# Side-chain swaps in an antibody against a BrnT family toxin

The target is a bacterial BrnT family toxin: MPLYFFHWTEDIIEHLTLNGVSPDDFETVVMDEASEVTTSRSTGRPVRIGFTDDGRLLLCVFDWIDDQETEIEPRTAYEIHA

The starting antibody Fv, with heavy (HC) and light (LC) chains each numbered sequentially: VH: QVQLQQSGPRLVRPSQTLSLTCAISGDSISNGKYLWSWIRQSPSRGLEWLGRTYYWGSGSNEYAVSVKSRITVNPDTSRNQFTLQLNSVTPEDTALYYCARWSVKGRPGRLDYWGQGTLVTVSS VL: QSALTQPASVSGSPGQSITISCTGTSSDIGRYMKVTWYQQHPDKAPKVLLYYVSHRQSGVSSRFSGSKSGNTASLTISGLQAEDQADYHCSSAESKNQLVFGGGTKLTVL

Computed backbone of the complex, before any changes:
């Protein structure tokens, strides 16, 4: 199981809060091995799609800030509906 | 109900190795959501993080720069515990030693459960 | 030698507000939200008050609040009570693979 480190900035926490997403929600989705792995069409950033503990389906976008892909800088997230 | 119970000698002679053990109940050392750390506290240095171990994968231990040449932290899955070994101690290593759980999920650097503390004196 | 600077002591009277500062270099406290505050009563292990600079740990009174500006984090305790008399420690994980603590602040409630 990979160990990820999340590097949150104040602006991003505030942005996600406006979308109803906590840092816990984001981290749960990104660390879940069952989450879908894809990339953003608009930015090319890594994307994870998966469920929070309370059953919401989130799309989570971040940057890798290291070459070994262990250090994550969150960018945005929101709930998606089919 | 997570509890961390410490054990080990309270008196160590200079140049010897300080060895402490932290037994975990209410959680598993192989739980991939946590790291397991040692911290010490003295009047002159305050709280000082010493190092942490990660059980999963190929063991990515991290140690404080100030002690990394002398320290080893090891997990013991069969006993659900982890250990501290600090080599070549001097009287400056006299401190109250704590083990603690490092919460990785969402809160890096947060030490949420602590052992009871072990006062270790380094003296001849 | 701590990497983060806290005042050695602070005092206040019941009902007042007090603020404890925690200052580092940009590599200690920077753009990331990685400051944690601990309360420690005598003969007890520290317990978490705040994490991510300003988020309260479950069960912690709303009288405890936190903020960060530049390279300084601040803990504010409003409505000071006798049981708030304790040592307070800040920590930061801003530096990769290191956890650093402040020197600690003794709060006296007069």
């Amino acid at each position: 199981m990979p160990l990820y480190f999340f590097h949150w900035t104040e602006d991003i926490i505030e942005h996600l809060t406006l979308n109803g997403v906590s840092p816990d929600d984001f981290e749960t989705v990104v660390m879940d091995e069952a989450s879908e792995v894809t990339t953003s069409r608009s930015t090319g950033r890594p994307v994870r799609i998966g469920f929070t503990d309370d059953g919401r389906l989130l799309l989570c976008v971040f940057d890798w800030i290291d070459d070994q892909e262990t250090e994550i800088e969150p960018r945005t997230a929101y709930e998606i509906h089919a | 109900q997570v509890q961390l119970q410490q054990s080990g000698p309270r008196l160590v002679r200079p140049s010897q190795t300080l060895s402490l053990t932290c037994a975990i109940s209410g959680d598993s050392i192989s739980n991939g959501k946590y790291l397991w750390s040692w911290i010490r506290q003295s009047p002159s240095r305050g709280l000082e993080w010493l190092g942490r171990t990660y059980y999963w994968g190929s063991g990515s231990n991290e140690y404080a720069v100030s002690v990394k040449s002398r320290i080893t932290v090891n997990p013991d899955t069969s006993r659900n515990q982890f250990t501290l070994q600090l080599n070549s101690v001097t009287p400056e290593d006299t401190a109250l030693y704590y083990c603690a759980r490092w919460s990785v999920k969402g809160r890096p650097g947060r030490l949420d459960y602590w052992g009871q503390g072990t006062l270790v004196t380094v003296s001849s | 030698q701590s990497a983060l600077t806290q005042p050695a002591s602070v005092s206040g009277s019941p009902g007042q507000s007090i603020t404890i500062s925690c200052t580092g270099t940009s590599s200690d406290i920077g753009r990331y939200m990685k400051v944690t505050w601990y309360q420690q009563h005598p003969d007890k292990a520290p317990k978490v008050l705040l994490y991510y600079v300003s988020h309260r740990q479950s069960g912690v009174s709303s009288r405890f609040s936190g903020s960060k500006s530049g390279n300084t984090a601040s803990l504010t305790i409003s409505g000071l009570q006798a049981e708030d008399q304790a040592d307070y420690h800040c920590s930061s994980a801003e530096s990769k693979n290191q956890l650093v603590f402040g020197g600690g602040t003794k709060l006296t409630v007069l």

All structures and binding effects here come from a predictive model, not from experiments.

## HC Tyr54→Leu

With HC Tyr54→Leu, predicted affinity is about unchanged. In CDR-H2, the tyrosine hydrogen-bonds to the backbone of target Met1 and rests against target Leu3. Leucine keeps no steady contact, which suggests that these interactions are dispensable here. The starting design remains the incumbent, the best so far.

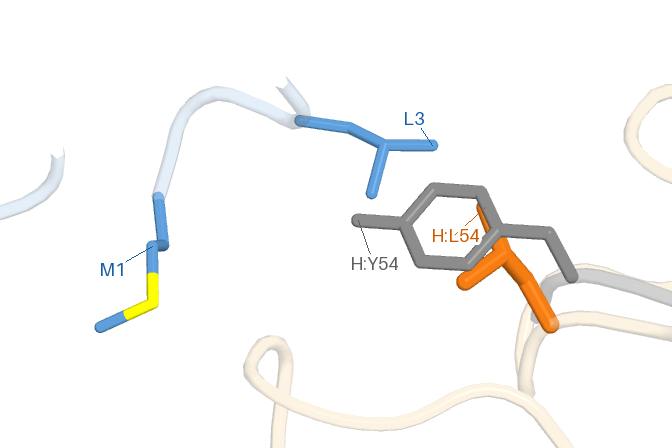
HC Tyr54→Leu beside target Met1 and Leu3, with the old side chain gray, the new one orange and target residues blue. Each close-up shows one of several predicted models, with close polar atoms joined by dashes; the text goes by what most predictions agree on, which may be fewer bonds.

## LC Tyr52→Leu

The calculation rates LC Tyr52→Leu about level with the incumbent, which stays. This CDR-L2 tyrosine lies against target Trp8 and Pro23 and hydrogen-bonds to target Glu27. Leucine retains only the Trp8 contact, so a smaller hydrophobic group seems to suffice.

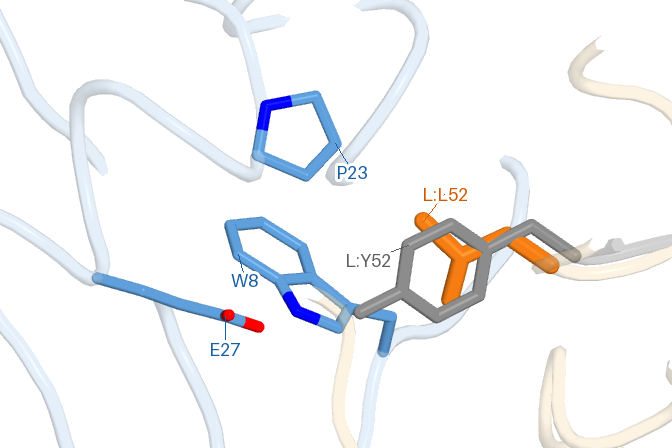
LC Tyr52→Leu with target Trp8, Pro23 and Glu27.

## LC Tyr32→Ser

The LC Tyr32→Ser candidate is far less likely to bind, by the model. The CDR-L1 tyrosine lays its ring against target His7 and Thr9; with serine, the antibody cannot be placed reliably on the toxin. Serine keeps a hydroxyl but lacks the reach and broad face that probably matter here.

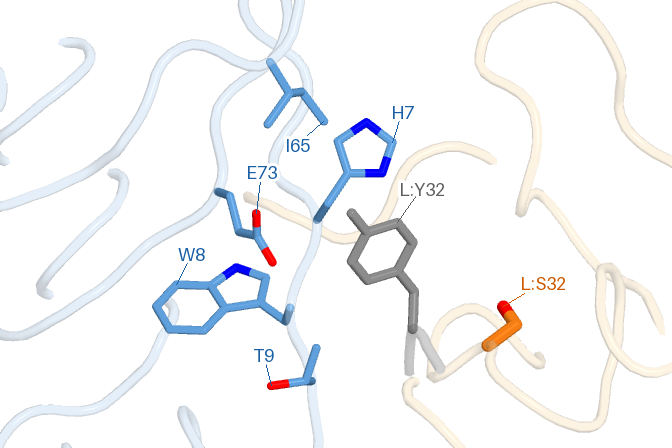
LC Tyr32→Ser near target His7, Trp8 and Thr9.

## HC Tyr54→Thr / LC Tyr32→Val

Predicted affinity falls steeply for HC Tyr54→Thr / LC Tyr32→Val. Short, branched side chains replace the rings that meet target Met1 and Leu3 on one side and target His7 and Thr9 on the other. No trustworthy complex emerges. The earlier candidates cast suspicion on the LC swap, but this pair does not isolate it.

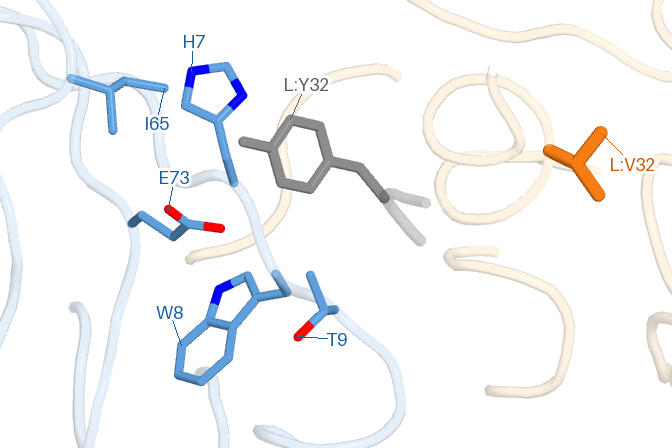
LC Tyr32→Val, overlaid on the earlier design's pose, near target His7, Trp8 and Thr9.

## LC Tyr32→Ile

With LC Tyr32→Ile, the antibody is predicted to bind much more weakly. Isoleucine is hydrophobic, yet the model finds no convincing placement for the complex. Greasiness alone apparently cannot replace a flat ring against target His7 and Thr9.

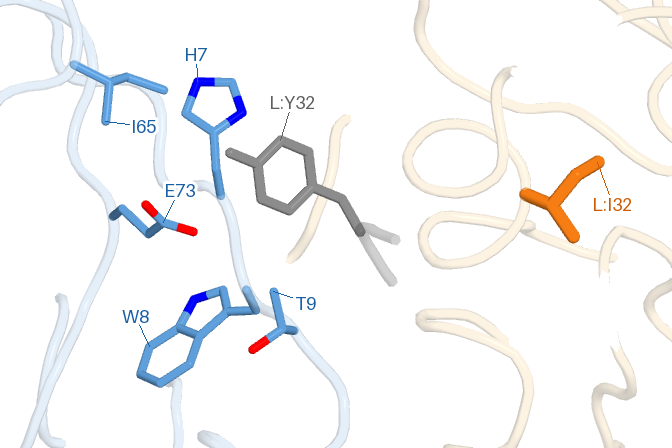
LC Tyr32→Ile, overlaid on the earlier design's pose, beside target His7, Trp8 and Thr9.

## LC Tyr32→Asn

LC Tyr32→Asn is disfavored by the calculation. Asparagine's amide is planar and polar, but may be too small to cover target His7 and Thr9 as tyrosine does. The binding geometry is uncertain, so contacts cannot explain why the penalty is milder than for serine or isoleucine.

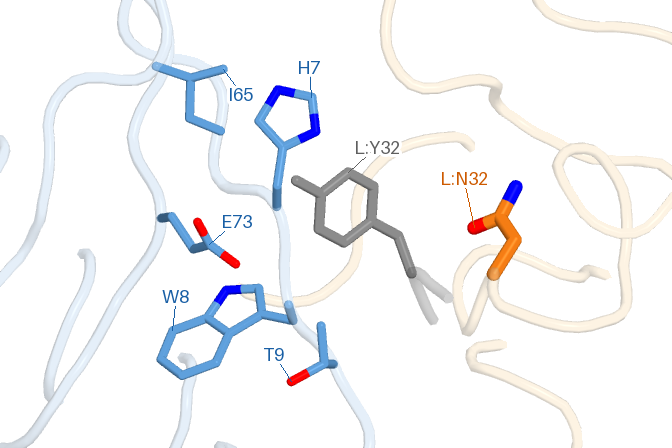
LC Tyr32→Asn with target His7, Trp8 and Thr9.

## HC Tyr54→Asn / LC Tyr32→Val

Predicted affinity is lower for HC Tyr54→Asn / LC Tyr32→Val. The rings facing target Leu3 and His7 are again gone, and the modelled complex is unreliable. The drop is smaller than when HC Thr54 accompanies the same valine, for no visible structural reason.

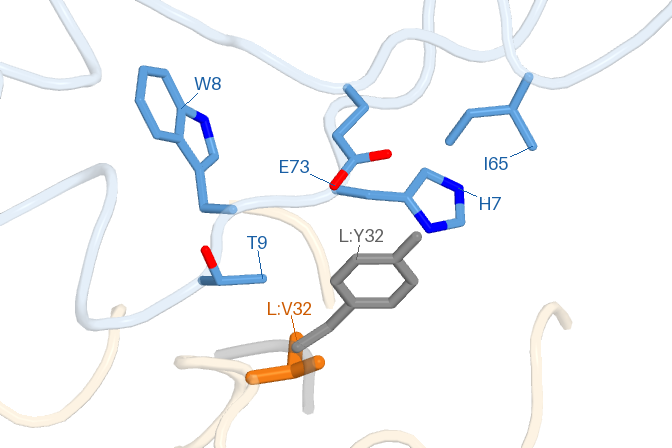
LC Tyr32→Val alongside target His7, Trp8 and Thr9.

## LC Arg31→Lys / LC Tyr32→Leu

By the model, LC Arg31→Lys / LC Tyr32→Leu makes binding far less likely. In the incumbent, the arginine touches target Thr9 and forms a salt bridge with target Glu73. Lysine preserves the charge and leucine some bulk, but no dependable pose results. Losing the ring is a plausible cause, though the lysine may contribute. The starting design still stands.

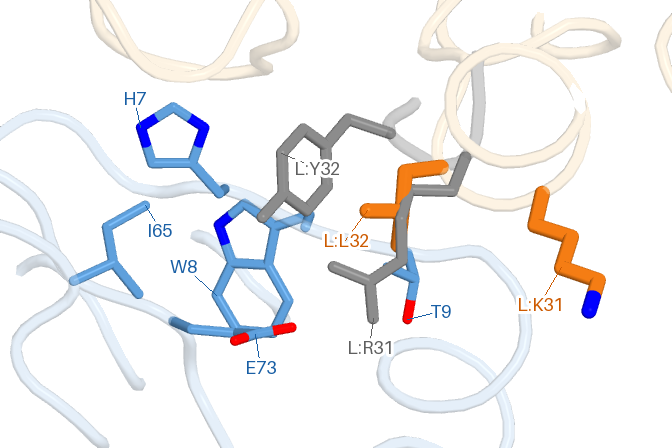
LC Arg31→Lys / LC Tyr32→Leu near target His7, Thr9 and Glu73.

## LC His55→Phe

Predicted affinity rises with LC His55→Phe. The CDR-L2 histidine only grazes target Ile13, whereas phenylalanine settles against target Ile13 and Pro23. A nonpolar ring probably suits these hydrocarbon side chains better than a polar imidazole. Elsewhere, HC Arg107 gains contact with target Leu3, and LC Arg31 leaves target Thr9. This candidate becomes the incumbent.

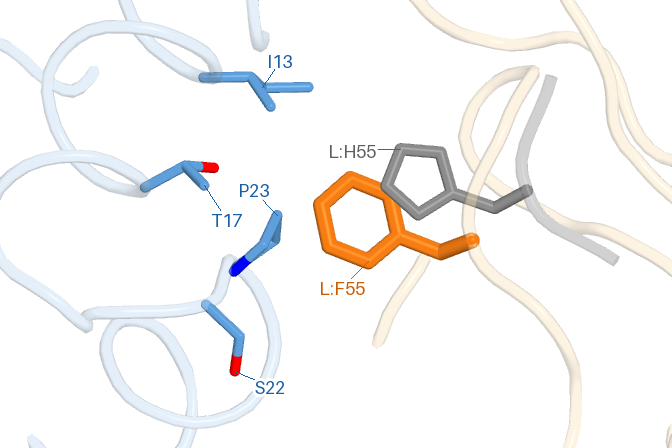
LC His55→Phe among target Ile13, Thr17, Ser22 and Pro23.

## HC Gly106→Arg

The HC Gly106→Arg candidate is predicted to bind more weakly than the new incumbent. This CDR-H3 glycine hydrogen-bonds through its backbone to target Glu27. Arginine merely brushes that glutamate, despite its complementary charge. The backbone bond may depend on a loop shape or close approach that glycine allows.

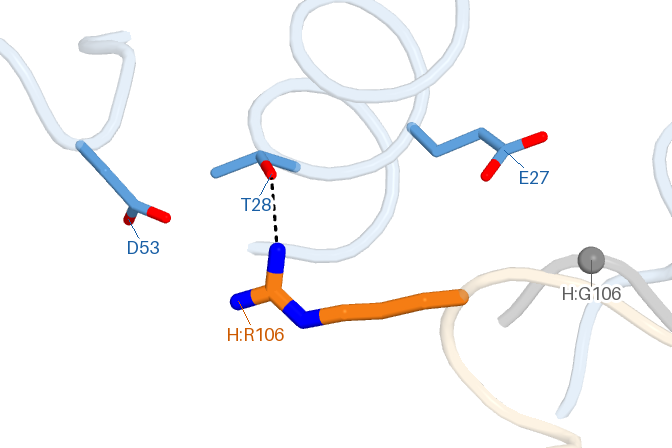
HC Gly106→Arg with target Glu27, Thr28 and Asp53, the old binder overlaid on the new pose.

## HC Arg52→Lys

HC Arg52→Lys leaves predicted affinity roughly where it is. The CDR-H2 arginine hardly reaches target Phe5, and lysine makes no lasting contact, so there seems little to lose. HC Val104 also slips off target Met31 without evident cost. The incumbent stays.

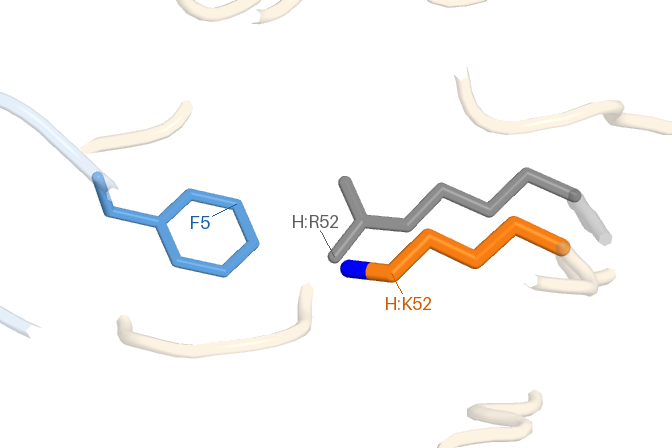
HC Arg52→Lys beside target Phe5.

## HC Gly106→Asp

With HC Gly106→Asp, predicted affinity falls. The backbone bond to target Glu27 gives way to a negative charge near target Asp24, and HC Lys105 loses its salt bridge with target Asp53. Repulsion may contribute, but since arginine is also disfavored, the shared problem is more likely the loss of glycine and its backbone bond.

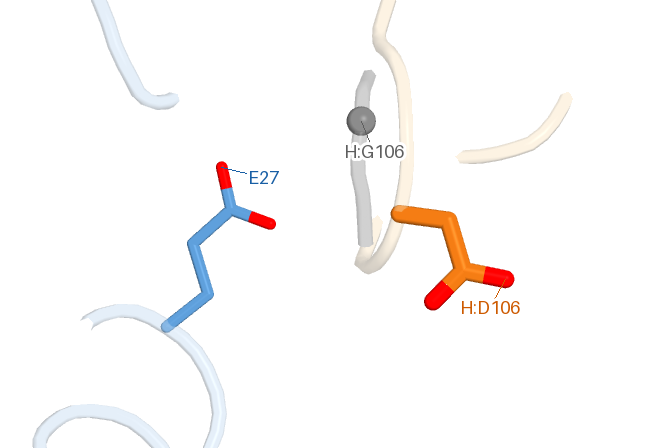
HC Gly106→Asp next to target Glu27.

## LC Lys34→Tyr

Carrying LC Lys34→Tyr, the antibody is predicted to bind much more tightly. The CDR-L1 lysine touches and hydrogen-bonds to target His7. Tyrosine instead nestles against target Phe5, Phe6 and Trp8, hydrogen-bonding to the Phe6 backbone and to target Glu27. A ring with a polar tip appears well matched to this aromatic patch and its polar neighbors.

Other contacts shift too. HC Tyr54 and HC Arg107 gain hydrogen bonds to the target backbone at Met1 and Leu3, respectively, while LC Arg31 loses its salt bridge with target Glu73 and LC Tyr32 leaves target His7. The swap joins LC Phe55 in the incumbent.

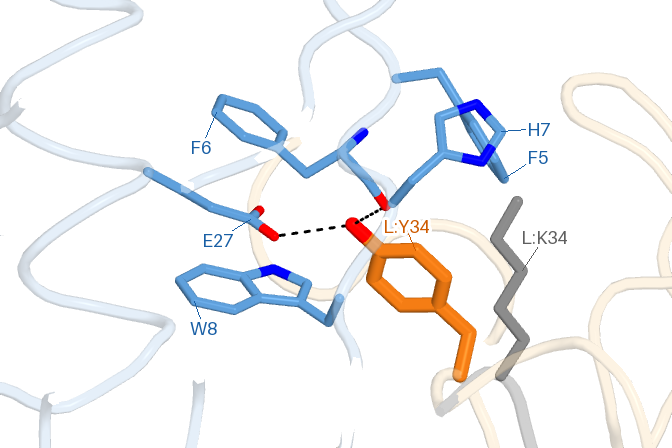
LC Lys34→Tyr with target Phe5, Phe6, His7, Trp8 and Glu27.

## HC Trp102→Ser / LC Lys96→Pro

The calculation favors HC Trp102→Ser / LC Lys96→Pro, and both swaps carry forward. Neither residue at HC position 102, in CDR-H3, holds steady contact with the toxin. In CDR-L3, proline keeps lysine's contact with target Phe5 but gives up its salt bridge to target Glu71. These contacts do not explain the gain. Altered loop shape or stiffness might, but neither swap can be credited alone.

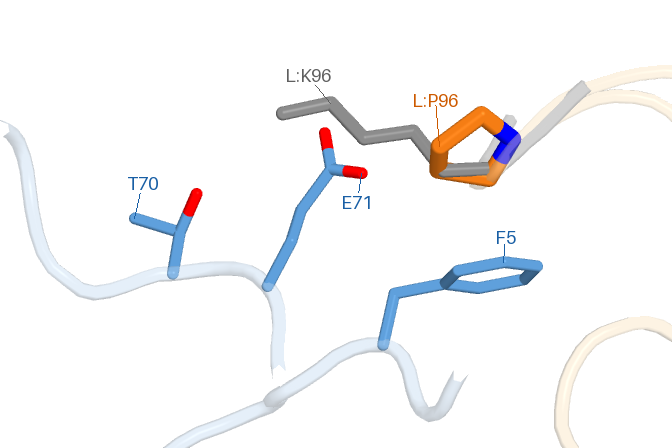
LC Lys96→Pro near target Phe5, Thr70 and Glu71.

## HC Arg107→His

For HC Arg107→His, predicted affinity is lower than the incumbent's. The CDR-H3 arginine lies along target Leu3 and hydrogen-bonds to the backbone of target Leu3 and Tyr4. Histidine only skims target Phe5, probably because it lacks the length to supply those bonds. Arginine stays.

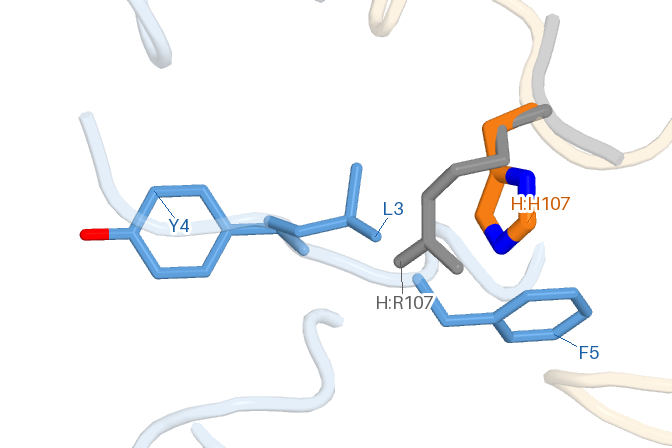
HC Arg107→His beside target Leu3, Tyr4 and Phe5.

## HC Trp102→Ser / LC Lys34→Tyr / LC His55→Phe / LC Lys96→Pro

The best design overall combines these swaps. Its predicted affinity is far higher than the starting design's, and its interface is modelled with confidence.

Its sequence: VH: QVQLQQSGPRLVRPSQTLSLTCAISGDSISNGKYLWSWIRQSPSRGLEWLGRTYYWGSGSNEYAVSVKSRITVNPDTSRNQFTLQLNSVTPEDTALYYCARSSVKGRPGRLDYWGQGTLVTVSS VL: QSALTQPASVSGSPGQSITISCTGTSSDIGRYMYVTWYQQHPDKAPKVLLYYVSFRQSGVSSRFSGSKSGNTASLTISGLQAEDQADYHCSSAESPNQLVFGGGTKLTVL

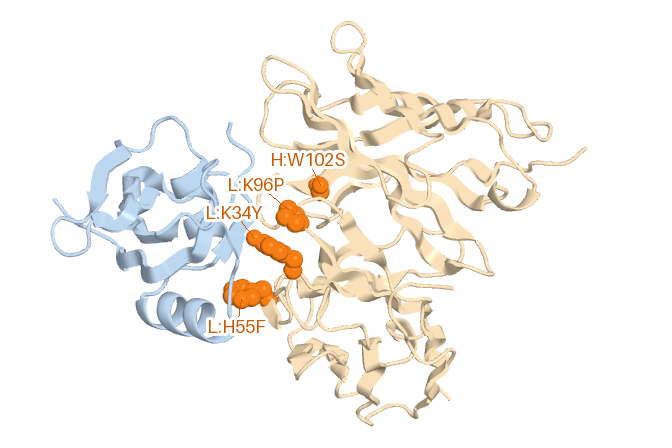
The final complex, with the target pale blue, the binder pale orange and side chains that differ from the start as orange spheres.

## What this target wants

The predictions favor aromatic side chains on the light chain: tyrosine at LC 34, to pack against target Phe5, Phe6 and Trp8 while bonding to target Glu27, and phenylalanine at LC 55 for target Ile13 and Pro23. They also favor keeping LC Tyr32, although its replacements all precede LC Tyr34, and in the final complex it rests on target Phe5.

On the heavy chain, CDR-H3 supplies much of the polar grip. The model prefers glycine at HC 106 for its backbone bond to target Glu27, and arginine at HC 107 to reach the target backbone at Leu3 and Tyr4. HC Lys105 and HC Arg110 form salt bridges with target Asp53 and Asp24, respectively, though no swap tests them. HC Ser102 and LC Pro96 are favored as a pair.

HC 52, HC 54 and LC 52 tolerate the single swaps tried. What the predictions discourage is a small or aliphatic residue at LC 32, a side chain of either charge at HC 106, and shortening HC Arg107 to histidine.